Client: The target is PqqD, a pyrroloquinoline quinone biosynthesis protein. Its site combines an exposed strand with neighbouring helices and loops, and my binder is an antibody Fv.

Target sequence: MKSKVNFDAAYIPSEDLVCREIEGELIIVPLVAGMGDIEDELFTLNETGRAVWAKLDGKKSLKAVTEELSAEYEAPPDEIKRDVIGLAEELLKRKMIVEASKK

Starting binder: VH: QVQLVESGGGVVRPGRSLRLSCAASGFTFSEYEMNWVRQAPGKGLEWVAYINYDGSEKYYRDSVKGRFTISRDDSKNTLYLQMNSLRTEDTAVYYCARDGYFERVGLRIFRPGFVWGLGTTVTVSS VL: DIVMTQSPLSLSVTPGEPASISCRSSQSVLFSKGLNLLDWYLQKPGHSPQLLIYLASLRASGVPDRFSGSGSGTEYTLKISRVEAEDVGVYYCMQSRKFPYTFGQGTKLEIK

Consultant: Every structure and outcome here is computed from models of the complex, not measured. H: and L: mark the binder's heavy and light chains, each numbered sequentially, and unprefixed residues are the target's. At the start, CDR-H3 runs along the strand, making backbone hydrogen bonds to L42, T44 and N46.

Client: Does the first step, P to A at position H:112 with L to Y at position L:35, gain affinity?

Consultant: No, predicted affinity falls sharply. H:P112 rests against D40, while L:L35 grazes E25, L42 and T44. The variant cannot be placed reliably on the target. A looser loop or a crowded tyrosine could be responsible, but the swaps cannot be separated.

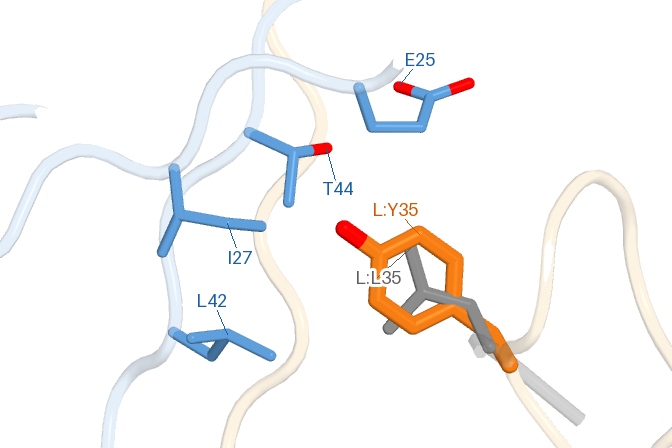
L to Y at position L:35, with the old side chain gray, the new one orange, and target E25, I27, L42 and T44 blue. Each close-up shows one of several predicted models, with close polar atoms joined by dashes; only those that persist from model to model count as bonds in the text.

Client: Does R to K at position H:108 with I to R at position H:109 leave binding unchanged?

Consultant: No, predicted binding drops steeply. H:R108 pairs with E25, and H:I109 lies against E41, F43 and R94. No dependable model of the new contacts emerges, though arginine plausibly suits neither hydrophobic F43 nor positive R94.

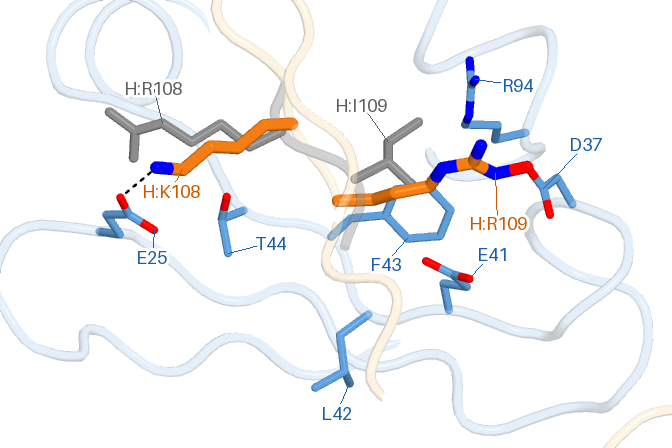
R to K at position H:108 and I to R at position H:109, with target E25, F43 and R94.

Client: True or false: F to I at position H:102 with R to K at position H:111 would outperform the parent sequence, our best so far.

Consultant: True, it is predicted to, and both swaps carry forward. H:F102 only brushes R94, and isoleucine makes no lasting contact. H:K111 keeps arginine's salt bridge to E41 and adds one to D37. Lysine may fit this acidic loop better, though neither swap is tested alone.

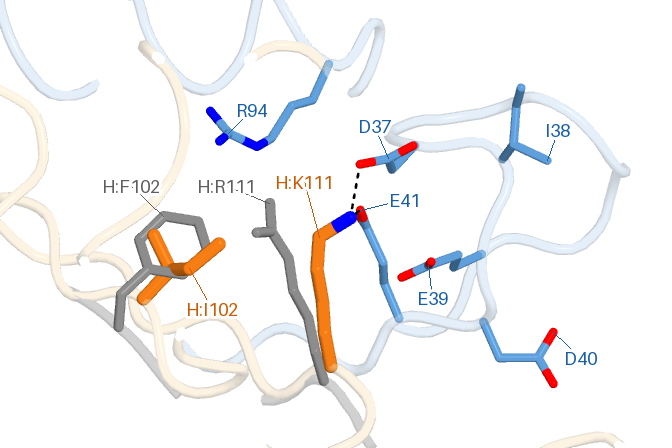
F to I at position H:102 and R to K at position H:111, with target D37, E41 and R94.

Client: I'm worried S to P at position H:30 might wreck binding. Should I be?

Consultant: No, it seems to leave predicted binding alone. This CDR-H1 serine scarcely reaches M1 and proline holds no contact, so little is at stake. The parent sequence stays.

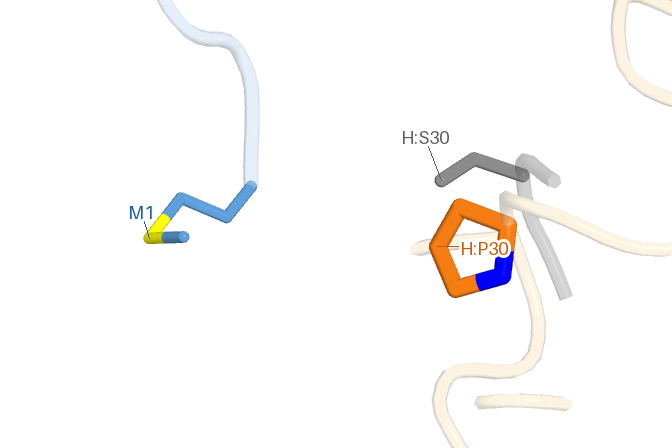
S to P at position H:30, with target M1.

Client: Does F to Y at position H:110 with K to Y at position H:111 weaken or strengthen the association?

Consultant: It weakens it greatly in the prediction. H:Y110 keeps the backbone bond and packing with L42 but loses T44. H:Y111 hydrogen-bonds to E41 and R94, giving up the salt bridges to D37 and E41. A neutral ring probably replaces that charge poorly, although either swap could contribute.

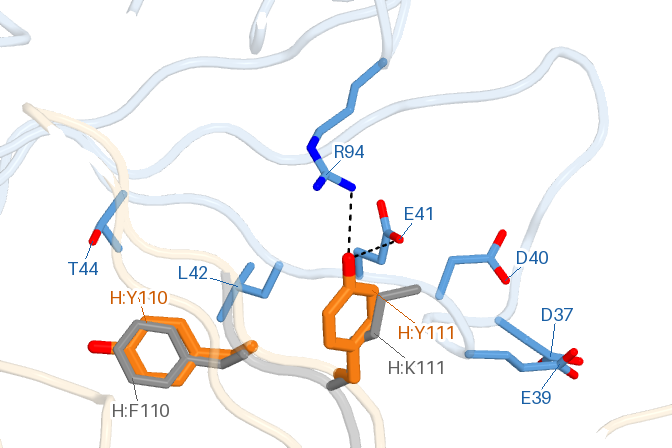
F to Y at position H:110 and K to Y at position H:111, with target D37, E41, L42 and T44.

Client: Is S to I at position H:30 with F to V at position H:110 a gain-of-affinity pair?

Consultant: No, predicted affinity is far lower, and the model finds no trustworthy arrangement. H:S30 is peripheral, whereas H:F110 covers L42 and T44. I suspect valine is too small to replace the ring, but this step doesn't isolate it.

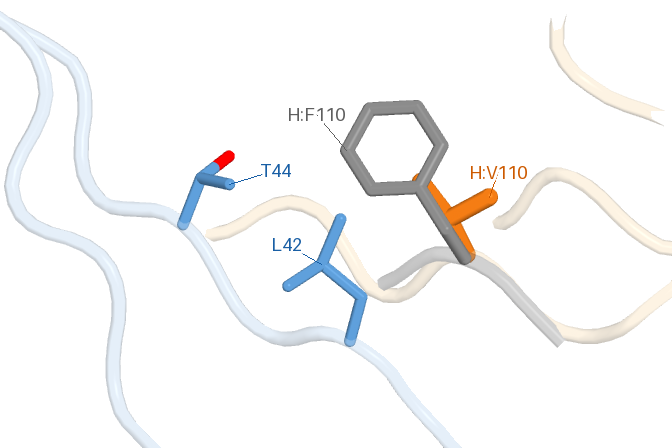
F to V at position H:110, with target L42 and T44.

Client: Does Y to H at position H:32 with R to F at position H:98 leave binding unchanged?

Consultant: No, modelled binding goes down. Histidine preserves tyrosine's hydrogen bond to D37, and both new rings meet I38. However, the salt bridge from H:R98 to E39 disappears, as does that from H:K111 to E41. The added packing apparently cannot repay the lost charge pairing.

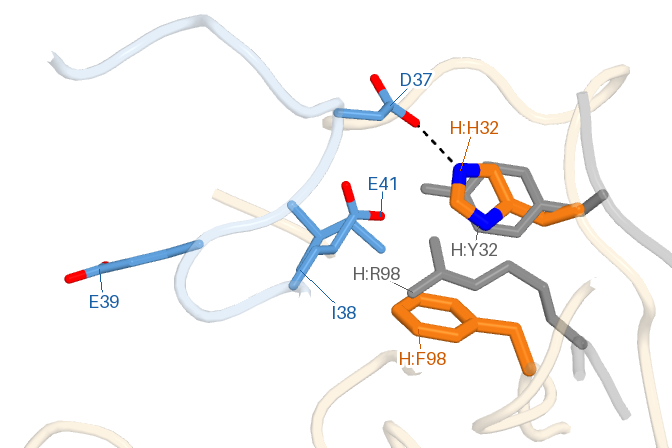
Y to H at position H:32 and R to F at position H:98, with target D37, I38, E39 and E41.

Client: True or false: G to I at position L:34 would outperform the parent sequence.

Consultant: True, predicted binding improves, and the swap is kept. Glycine in CDR-L1 has no stable contact, while isoleucine settles against I22 and I27, although L:K33 lets go of I22. Covering this hydrophobic patch likely explains the gain.

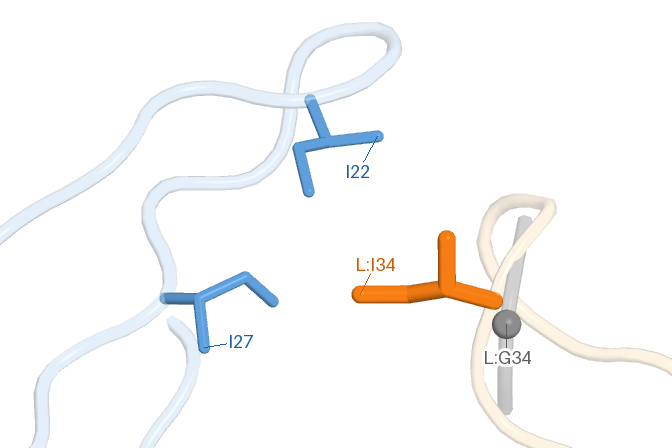
G to I at position L:34, with target I22 and I27.

Client: Should I worry that G to K at position H:106 might wreck binding?

Consultant: Yes, binding is predicted to worsen. Lysine reaches G49 and L87, hydrogen-bonds to T48 and pairs with D83, but glycine's backbone bond to N46 is lost. Accommodating the long side chain may pull the backbone out of line.

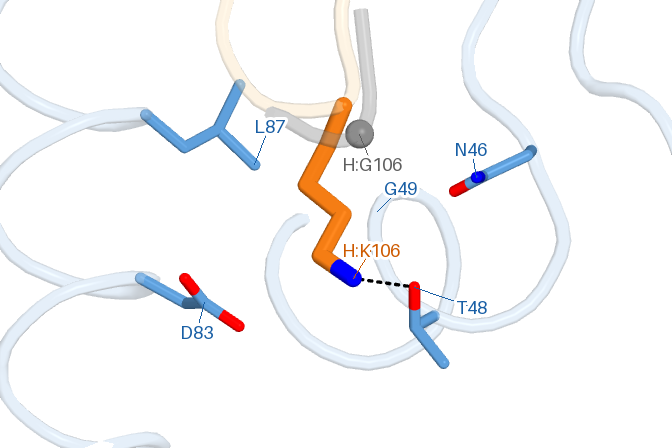
G to K at position H:106, with target N46, T48, D83 and L87.

Client: Does K to N at position H:111 weaken or strengthen the association?

Consultant: It weakens the modelled association. Asparagine still touches E41 but forfeits the salt bridges to D37 and E41. This single swap suggests that positive charge is useful here, even with R94 nearby.

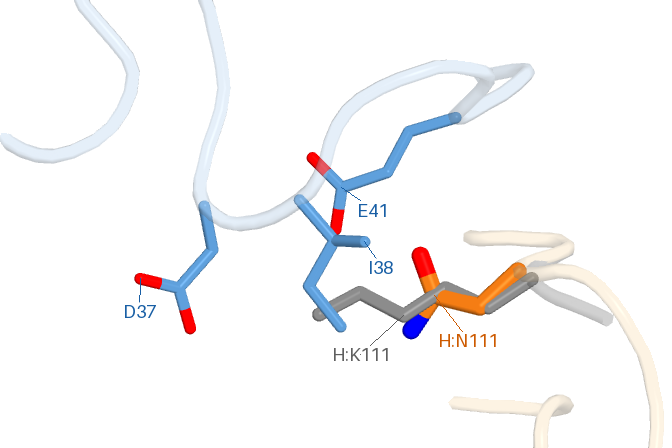
K to N at position H:111, with target D37, I38 and E41.

Client: Does L to Y at position H:107 with R to L at position H:108 gain affinity?

Consultant: No, it reduces predicted affinity. H:L107 nestles among F43, L45 and L91. Tyrosine keeps F43 but trades the others for L87 and E90, perhaps because it is too bulky for that pocket. H:L108 retains the backbone bond to T44 but removes a charge, so blame remains uncertain.

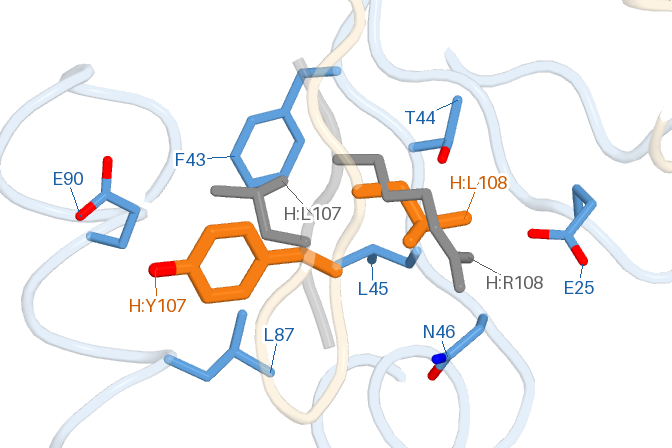
L to Y at position H:107 and R to L at position H:108, with target F43, T44, L45, L87 and E90.

Client: Does L to N at position L:55 leave binding unchanged?

Consultant: No, computed binding goes down. This CDR-L2 leucine skims L42, while asparagine has no persistent partner. Elsewhere, L:L35 gains contact with L42 and L:S32 loses its packing against E25. These small shifts don't clearly explain the decline.

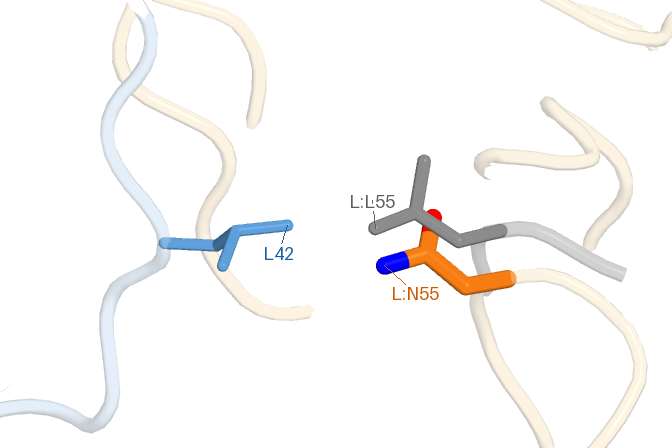
L to N at position L:55, with target L42.

Client: True or false: L to M at position L:35 would outperform the parent sequence.

Consultant: False, they roughly tie in predicted binding, so leucine stays. It lightly touches L42 and T44, and methionine does the same with I27 and T44. A similarly sized hydrophobic residue seems tolerated.

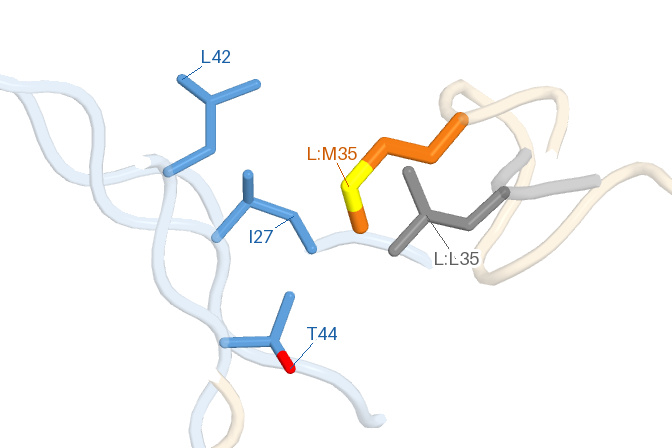
L to M at position L:35, with target I27, L42 and T44.

Client: I'm worried G to S at position H:106 might wreck binding. Should I be?

Consultant: No, it is expected to enhance binding, and it joins the parent sequence. Serine preserves the backbone bond to N46, while H:V105 gains packing with G86, H:L107 with M96 and H:R108 with N46. Some contacts go, including the salt bridge from H:R104 to E90. Unlike lysine, serine appears small enough to leave the backbone pairing intact.

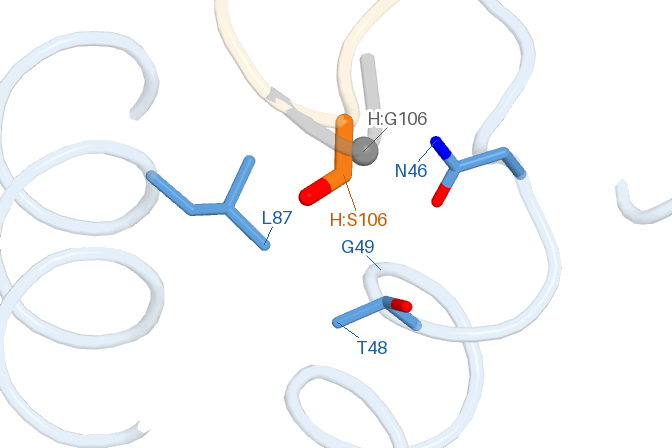
G to S at position H:106, with target N46, T48, G49 and L87.

Client: Does I to F at position H:102 with V to Q at position H:105 weaken or strengthen the association?

Consultant: It strengthens the predicted association, and both swaps are kept. The restored phenylalanine brushes R94, where isoleucine has no regular contact. Glutamine keeps valine's contact with G86 but not L87. H:S106 gains another hydrogen bond to N46 and L:L35 meets L42, while H:E31 loses a salt bridge to R94. The benefit may be indirect, and neither swap can claim it alone.

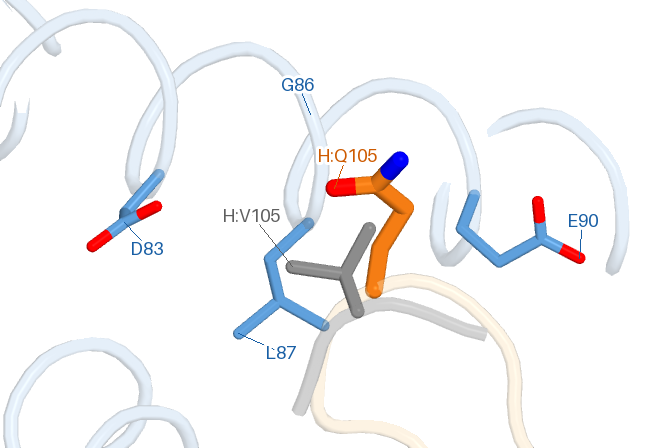
V to Q at position H:105, with target D83, G86, L87 and E90.

Client: Which design ranks highest overall?

Consultant: That last variant, predicted to bind far better than the start, with a confidently modelled interface. It differs from the start at H:Q105, H:S106, H:K111 and L:I34.

Final binder: VH: QVQLVESGGGVVRPGRSLRLSCAASGFTFSEYEMNWVRQAPGKGLEWVAYINYDGSEKYYRDSVKGRFTISRDDSKNTLYLQMNSLRTEDTAVYYCARDGYFERQSLRIFKPGFVWGLGTTVTVSS VL: DIVMTQSPLSLSVTPGEPASISCRSSQSVLFSKILNLLDWYLQKPGHSPQLLIYLASLRASGVPDRFSGSGSGTEYTLKISRVEAEDVGVYYCMQSRKFPYTFGQGTKLEIK

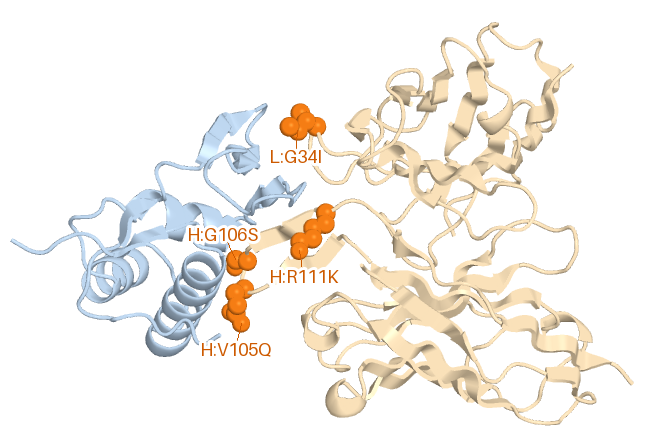
The whole final complex, with the target pale blue, the binder pale orange and side chains that differ from the start as orange spheres.

Client: So what does this target want from a binder?

Consultant: The predictions favor a CDR-H3 whose backbone pairs with N46, T44 and L42 through H:106, H:108 and H:110. They prefer a small residue at H:106, with serine the best of those tried, and leucine at H:107 for the pocket of F43, L45 and L91. The best design also keeps arginine at H:108, isoleucine at H:109 against F43, phenylalanine at H:110 over L42 and proline at H:112 against D40. Positive charge at H:111, and probably H:98, suits the acidic loop. On the light chain, they favor isoleucine at L:34 against I22 and I27, and medium-sized hydrophobic residues at L:35 and L:55.

They argue against lysine at H:106 and asparagine at H:111 or L:55. Less certainly, since the evidence comes from paired swaps, they disfavor tyrosine at H:107 or L:35, charge at H:109 and a small side chain at H:110. Extra contacts appear to be a poor trade when they cost the backbone pairing.